Engineer: The target is the phosphocarrier protein HPr, from the Terrabacteria group: MLRVNIMINNETGLHARPAALFAQTAQQFKSKVTISHAGNHGDAKSVLNILGLGICKGTEILVEADGVDERDALKALQNLVESNFTNTQFLVNDPGRKE

The starting binder is an antibody Fv: VH: QVQLVQSGAEVKKPGSSVKVSCKASGGTFISNLMGWVRQAPGQGLEWVGSVHFNDGITNYARKFQGRVTITADKSSNIAYMELTSLRFEDTAVYYCARRVFIRPDDDSEPGRSGIFVWGQGTTVTVSS VL: QSALTQPPSASGSPGQSVTISCTGTYNDIGGNNDVSWYQQHAGKVPKLMIFEVSKRPSGVPDRFSGSKSGNTASLTVSGLQAEDEADYYCSSLDLSEIVLVFGGGTKLTVL

Backbone model:
Amino acid sequence: MLRVNIMINNETGLHARPAALFAQTAQQFKSKVTISHAGNHGDAKSVLNILGLGICKGTEILVEADGVDERDALKALQNLVESNFTNTQFLVNDPGRKE
Amino acid sequence: QVQLVQSGAEVKKPGSSVKVSCKASGGTFISNLMGWVRQAPGQGLEWVGSVHFNDGITNYARKFQGRVTITADKSSNIAYMELTSLRFEDTAVYYCARRVFIRPDDDSEPGRSGIFVWGQGTTVTVSS
Amino acid sequence: QSALTQPPSASGSPGQSVTISCTGTYNDIGGNNDVSWYQQHAGKVPKLMIFEVSKRPSGVPDRFSGSKSGNTASLTVSGLQAEDEADYYCSSLDLSEIVLVFGGGTKLTVL
């Protein structure tokens, strides 16, 4: 199991499309992926779990991955956040992608 | 054991507006998201929209954009749904609904992130 | 007008199994783990039976199971009992607009 702290700095936090992209990215990996904030946690592969955490701009979150691809999962999620939710290379059929 | 208690039934004329309240009480893990669902007589469930208590960010179904306003008061733990320019087809039972998260110190049961609580419903009748 | 397509009715005899389908798109079913199923008896509020495709809340019997394949989610009710007679709705999060969508409902009759 690996874990990383990620700072959420985009304007909308993990609401709406950023939450969907985060969950869809996590879904590409076999590892169990958990997101935590303020003593609450959820399945990072569930958009509704992420939305329920109420993650706003300026929030530091804890992301844990446990499985055969745990390192790749955390790296992908960190890259997604650092790119301001533009690096979607791991997603299949990204429905909301803009050019 | 979270409870959602909604305001009472309303009878409204076409073209008017209605504001339904939903108060959450009890329980220790409550999702930031409060949703609203309606059900017309003899019909299925229909999503209206949602609000986050932390920052008031809303998301509305396209059908209701421009007519619905959903708000939340974090200090009182009350959410509101206001629907304007009422039509006869807006006659429905309006439900609020909220998820309950299990605290992280519980064991890893599969249901710990997924309890979904419904209010008792508020009947809105649009009649001339 | 429902975003998710369900058969309007299904039936079975006591002790049989029935599967109710829920078909959508990649944006609501295929690419999404937040598929839920609700049971509603006449005059009652809906009750969550399945969430996150296949998970059961506490108190829901294991004869209720959920799955998905491609853009179709399925609710299977095995060992049918008289109290299973109700309306069943699937629901999911539409990833294009980040709103919940519902199926039109399926009336399950126990013969």

Where do they meet?

Analyst: Numbering is sequential along each chain. Binder residues carry HC or LC, for heavy or light chain, and unprefixed residues are the target's. The Fv sits over a helical patch that includes Val47, Leu48, Asn49, Leu51 and Gly52, with CDR-H2 reaching His15 and CDR-H3 touching the strand residue His41. All structures and outcomes here are model predictions, untested by experiment.

Engineer: What do HC p.Arg99Tyr and HC p.Pro110Tyr do in CDR-H3?

Analyst: The mutant ranks higher and becomes the template, the design that further substitutions build on. HC Arg99 lies against Leu48; the tyrosine keeps that contact and also packs and hydrogen-bonds with Asn49, which loses its bond to LC Glu52. HC Tyr110 reaches His41, where proline has no steady partner. The rings plausibly cover more surface, though their contributions can't be separated.

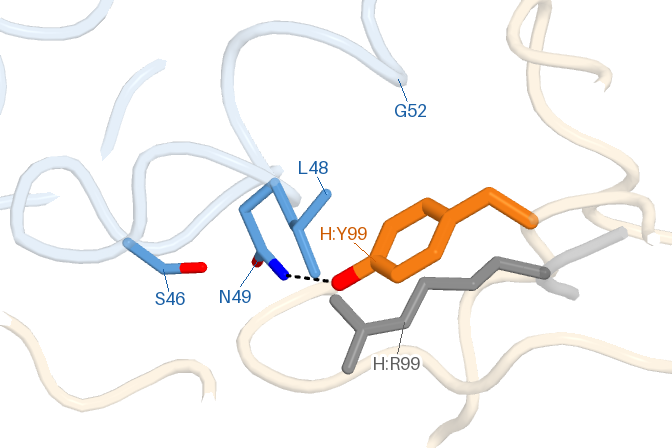
HC p.Arg99Tyr beside Leu48 and Asn49, with the old side chain gray, the new one orange and target residues blue. Each close-up shows one of several predicted models, with close polar atoms joined by dashes; some don't hold up in repeat predictions, and the text doesn't count them.

Engineer: How about HC p.Gly111Glu, HC p.Phe116Ala and LC p.Leu95Tyr?

Analyst: Computed binding goes down, so the template stays. Alanine loses the hydrophobic contact between HC Phe116 and Leu48, and the glutamate, like glycine, only grazes the target. LC Tyr95 adds Ala20 to the leucine's Gln24 and Val47 contacts, but the pose shifts and hydrogen bonds to Asn49, Leu51 and Gly52 disappear. Uncovering Leu48 may be part of the cost.

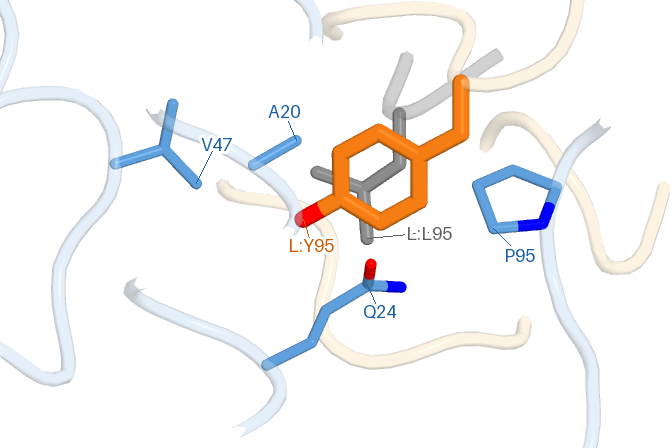
LC p.Leu95Tyr with Ala20, Gln24 and Val47.

Engineer: And HC p.His52Asn with HC p.Gly111Ser?

Analyst: The rank is about the same, and neither is kept. In CDR-H2, asparagine preserves the histidine's His15 contact and its hydrogen bond to the Leu51 backbone, while giving up packing against Leu51. HC Ser111 finds no steady partner.

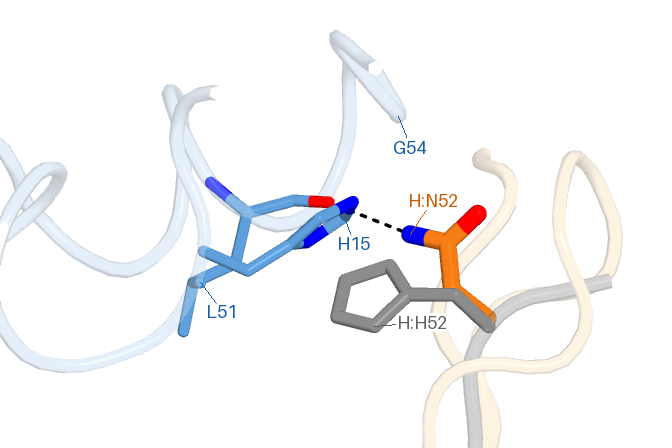
HC p.His52Asn near His15 and Leu51.

Engineer: What about HC p.Glu109Asp, HC p.Gly111Thr and HC p.Arg112Gln?

Analyst: The modelled interaction gets stronger, and this is the new template. Three CDR-H3 positions with little or no contact now engage the target's strands. HC Asp109 forms a salt bridge with Lys32, HC Thr111 hydrogen-bonds to Lys32 and Thr34, and HC Gln112 bonds to Asn40 and pairs backbone to backbone with His41. This polar surface seems to suit side chains that can hydrogen-bond, but the gain belongs to the set.

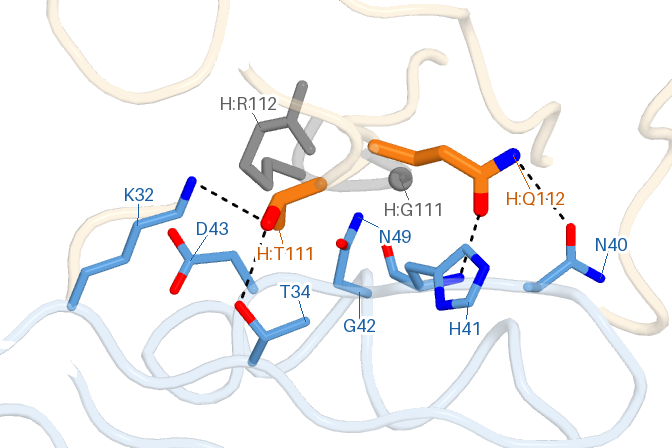
HC p.Arg112Gln and HC p.Gly111Thr with Lys32, Thr34, Asn40 and His41.

Engineer: What happens with HC p.His52Arg and HC p.Phe116His?

Analyst: That pair ranks worse and is dropped. HC Arg52 hydrogen-bonds to His15 but lacks the histidine's bond to the Leu51 backbone, and the more polar HC His116 leaves Leu48. The pose moves, and HC Tyr99 lets go of Asn49. Either the long arginine or the lost hydrophobic contact could be responsible.

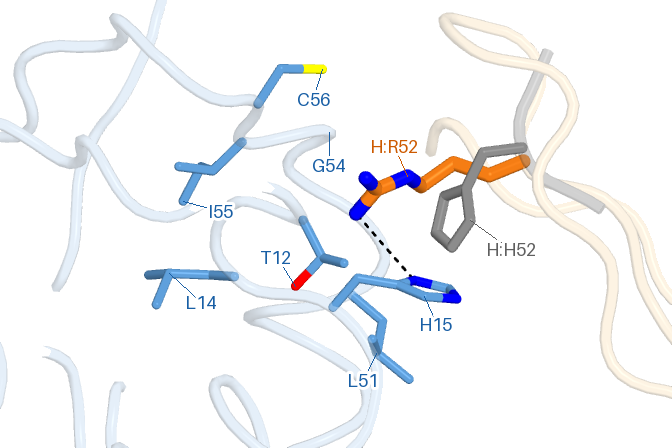
HC p.His52Arg among His15, Leu51 and Gly54.

Engineer: On the light chain, what of LC p.Asn33Leu with LC p.Leu100Asn?

Analyst: Computed binding holds level, so the template stands. In CDR-L1, leucine rests against Lys45 and Ser46, where asparagine only brushes Lys45. LC position 100 stays at the fringe of Leu48 with either side chain. The added packing brings no evident net benefit.

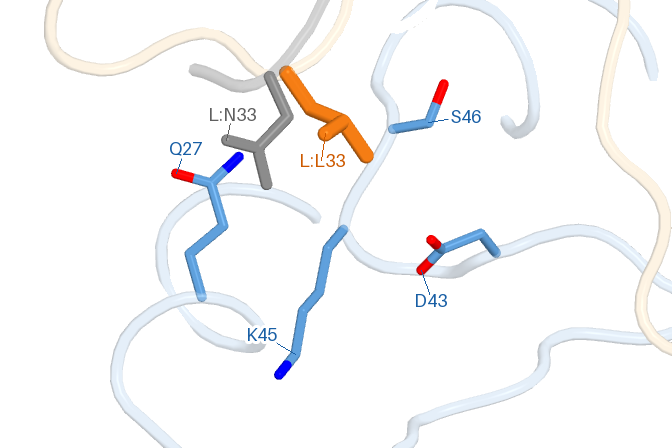
LC p.Asn33Leu beside Lys45 and Ser46.

Engineer: And LC p.Gly31Asn alone?

Analyst: It ranks alongside the template and isn't adopted. Glycine skims Gln27, and asparagine skims both Gln24 and Gln27, probably too lightly to matter.

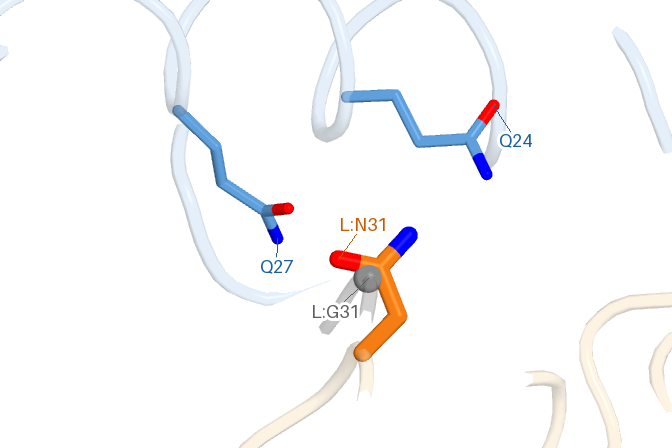
LC p.Gly31Asn near Gln24 and Gln27.

Engineer: How do HC p.Tyr99Phe, HC p.Gln112Arg and HC p.Phe116Trp fare?

Analyst: The modelled interaction is about as strong as before, and the template is unchanged. HC Phe99 still covers Leu48 and Asn49, without the hydroxyl's hydrogen bond, and HC Trp116 stays on Leu48. HC Arg112 trades the bonds to Asn40 and His41 for a Glu64 salt bridge and a backbone bond with Asp43. Aromatic packing may be what counts at HC positions 99 and 116, although gains could mask losses.

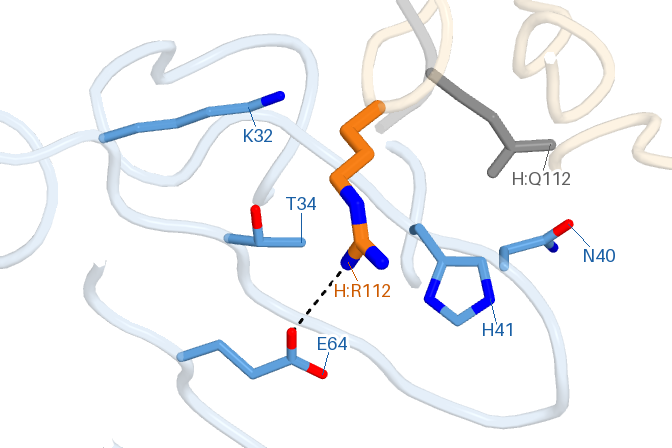
HC p.Gln112Arg with Thr34, Asn40, His41 and Glu64.

Engineer: What about HC p.Leu33Asp, HC p.Tyr99Thr and HC p.Tyr110Leu?

Analyst: This mutant ranks far worse and is discarded. It has no reliably predicted pose, so there are no new contacts to read. In the template, HC Tyr99 bonds to Asn49, HC Tyr110 bonds to Glu64, and HC Leu33 lies near Leu48 and Leu51. Removing two rings while placing a charge by those leucines is plausibly costly, but no single substitution can be blamed.

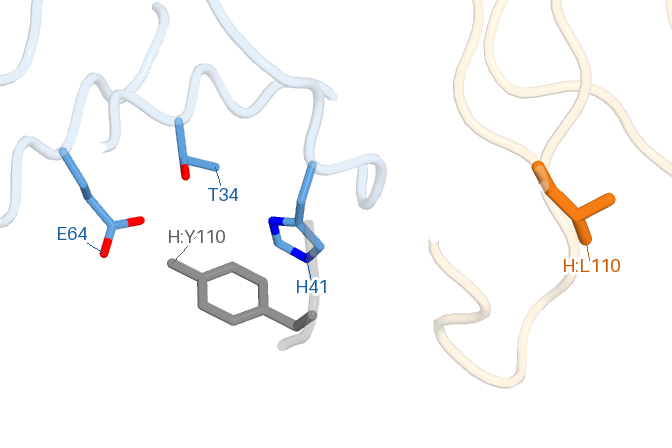
HC p.Tyr110Leu laid onto the template's pose, with Thr34, His41 and Glu64.

Engineer: What does HC p.Asn32Pro do in CDR-H1?

Analyst: It is expected to help, and it joins the template. Proline, like asparagine, makes only glancing contact around Gly52 and Gly54, but neighbouring HC Ser31 gains a hydrogen bond to the Gly52 backbone. Proline restricts backbone rotation, so it may hold the loop in a shape that presents that serine.

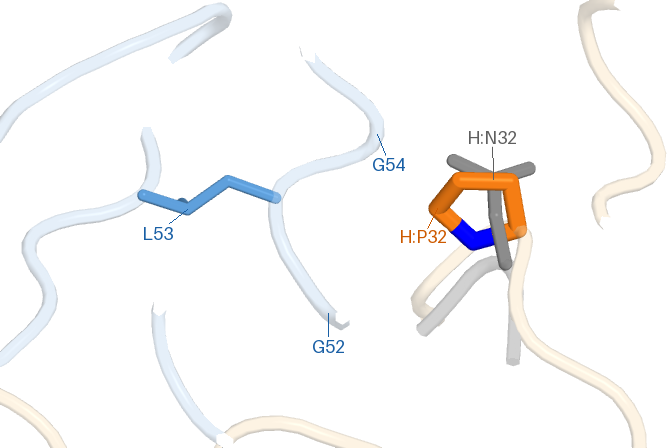
HC p.Asn32Pro near Gly52, Leu53 and Gly54.

Engineer: And HC p.Pro32Ser together with HC p.His52Asn?

Analyst: The modelled interaction gets weaker, so neither carries forward. HC Ser32 makes backbone-directed bonds to Gly52 and Gly54 that proline lacks, yet HC Ser31 loses its own. HC Asn52 keeps the histidine's contacts. Since that asparagine appears in an earlier neutral mutant, losing proline is the likelier cause, and extra hydrogen bonds don't guarantee a gain.

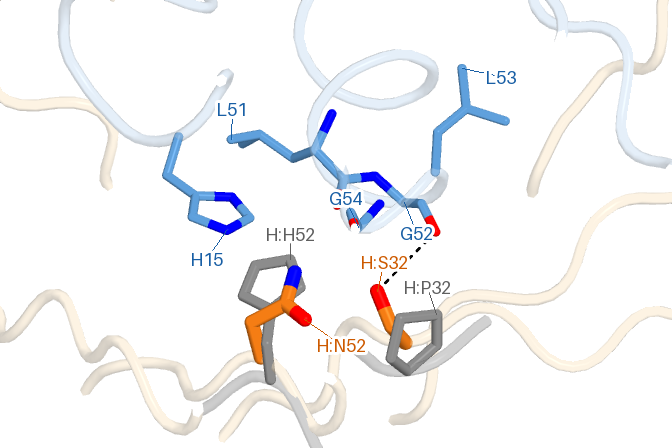
HC p.His52Asn and HC p.Pro32Ser with His15, Leu51, Gly52 and Gly54.

Engineer: What comes of HC p.Asp109Ser?

Analyst: Computed binding hardly moves, and the template keeps aspartate. Serine gives up the Lys32 salt bridge and has no steady contact, while HC Tyr110 gains a bond to His41. The bridge looks dispensable, perhaps because water competes well for surface charges.

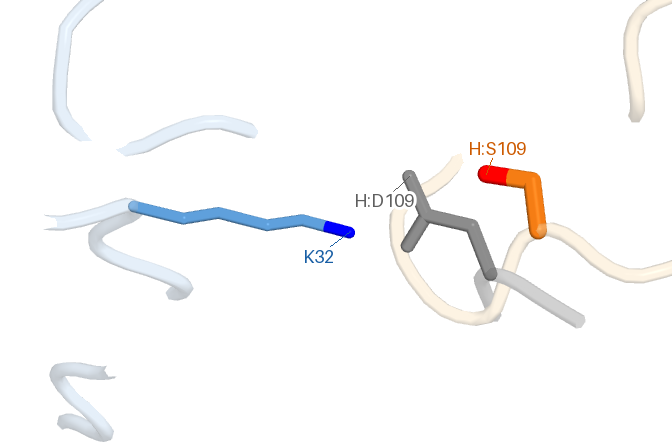
HC p.Asp109Ser with Lys32.

Engineer: How about HC p.Leu33Ile, HC p.Tyr110Trp and LC p.Ile98Met?

Analyst: Together they are expected to hurt, and the template stays. HC Ile33 and LC Met98 each add contact with Leu51, but HC Trp110 loses the tyrosine's Glu64 hydrogen bond and Thr34 packing. Bonds to Asn40 and to the Leu51 and Gly54 backbones also go. The reshaped side chains may nudge nearby polar groups out of alignment.

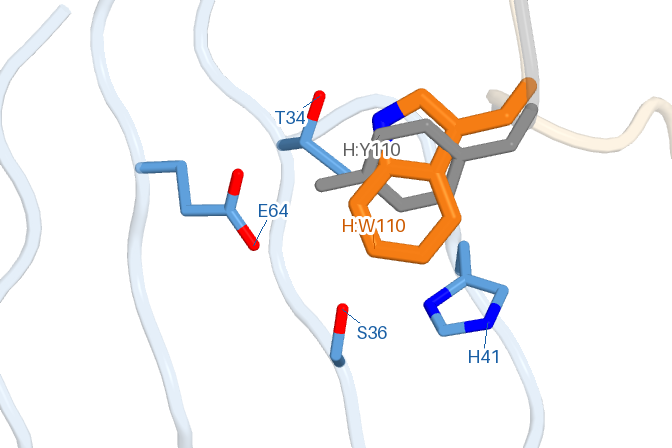
HC p.Tyr110Trp beside Thr34, His41 and Glu64.

Engineer: In CDR-L3, what of LC p.Ser96Val and LC p.Ile98Thr?

Analyst: The ranking is essentially unchanged, so they aren't retained. LC Val96, like serine, merely brushes the target's C-terminal stretch. Threonine meets Ala16 as isoleucine does, suggesting that this contact tolerates a smaller, more polar side chain.

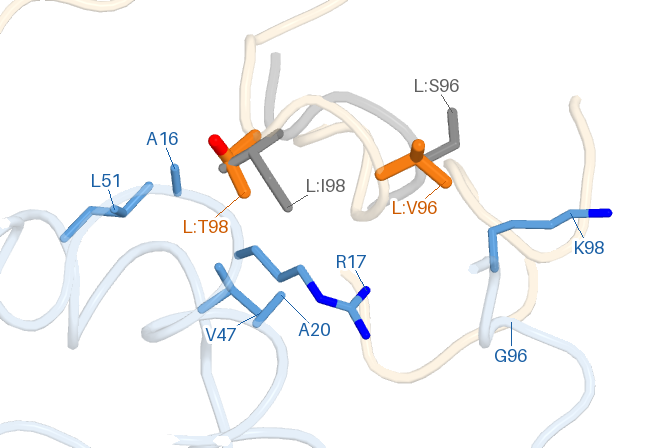
LC p.Ile98Thr and LC p.Ser96Val with the target's Ala16, Gly96 and Lys98.

Engineer: And HC p.Gln112Arg with LC p.Leu95Thr?

Analyst: This mutant ranks about level with the template, which remains. Arginine leaves Asn40 for a salt bridge with Asp43, but comes close to the likewise positive Lys32, and HC Tyr110 and HC Thr111 each lose a hydrogen bond. LC Thr95 keeps the leucine's Val47 contact but not the one with the target's Pro95. Gains and losses seem to cancel.

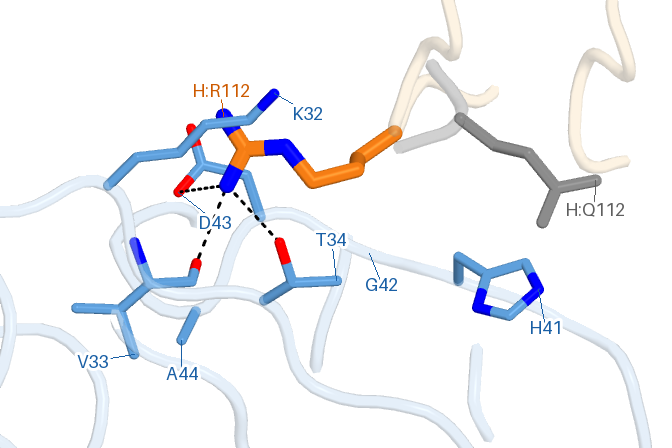
HC p.Gln112Arg among Lys32, Thr34, His41 and Asp43.

Engineer: What does HC p.Gln112Arg do by itself?

Analyst: Predicted binding again stays about the same, and glutamine is kept. Arginine exchanges the Asn40 and His41 hydrogen bonds for the Asp43 bridge and a bond to the Val33 backbone. Meanwhile Lys32 loses its links to HC Asp109 and HC Thr111. The arginine apparently rearranges this polar network without improving it.

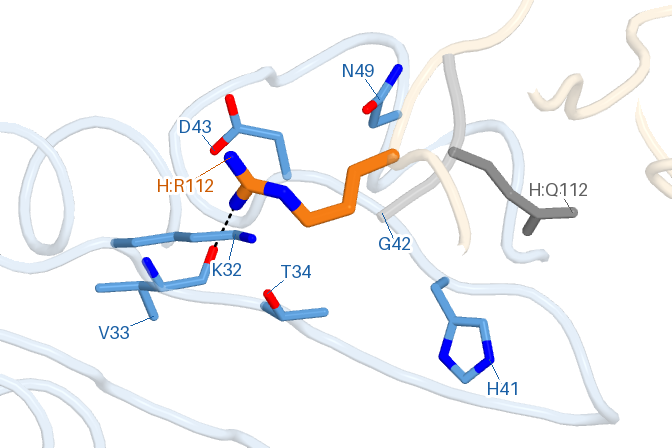
HC p.Gln112Arg with Lys32, Val33, His41 and Asp43.

Engineer: Which design is best overall?

Analyst: It is the template carrying HC p.Asn32Pro, p.Arg99Tyr, p.Glu109Asp, p.Pro110Tyr, p.Gly111Thr and p.Arg112Gln, with the light chain unchanged. It ranks far better than the start, and its interface is confidently predicted: VH: QVQLVQSGAEVKKPGSSVKVSCKASGGTFISPLMGWVRQAPGQGLEWVGSVHFNDGITNYARKFQGRVTITADKSSNIAYMELTSLRFEDTAVYYCARYVFIRPDDDSDYTQSGIFVWGQGTTVTVSS VL: QSALTQPPSASGSPGQSVTISCTGTYNDIGGNNDVSWYQQHAGKVPKLMIFEVSKRPSGVPDRFSGSKSGNTASLTVSGLQAEDEADYYCSSLDLSEIVLVFGGGTKLTVL

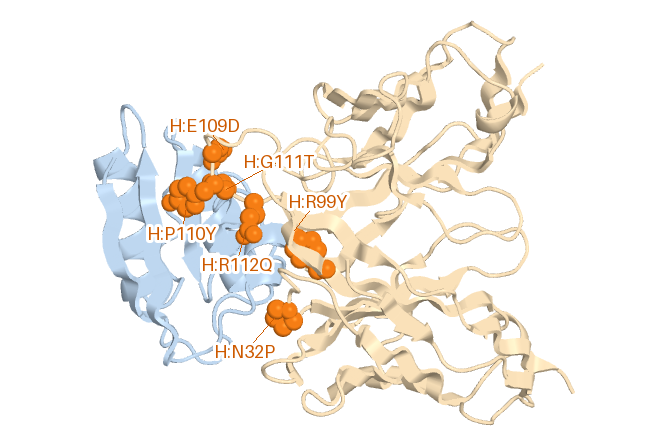
The whole final complex, with the target pale blue, the binder pale orange and side chains that differ from the start as orange spheres.

Engineer: So what does this target want from a binder?

Analyst: The predictions favor hydrophobic aromatic rings over Leu48: tyrosine or phenylalanine at HC position 99, and phenylalanine or tryptophan at HC 116. Near Gly52 they favor proline at HC 32, beside a hydrogen-bonding HC Ser31, and a compact donor such as HC His52 for the Leu51 backbone. Along the strands they favor hydrogen bonding from HC Tyr110, HC Thr111 and HC Gln112, with arginine tolerated at HC 112 and the charge at HC 109 optional. The light chain supplies LC Asp34 for Ser46 and leucines at LC 93 and 95 for Val47.

The things to avoid, all inferred from combined substitutions, are small or polar residues at HC 99 and 116, arginine at HC 52, acids at HC 33 and 111, and replacing HC Pro32 or HC Tyr110.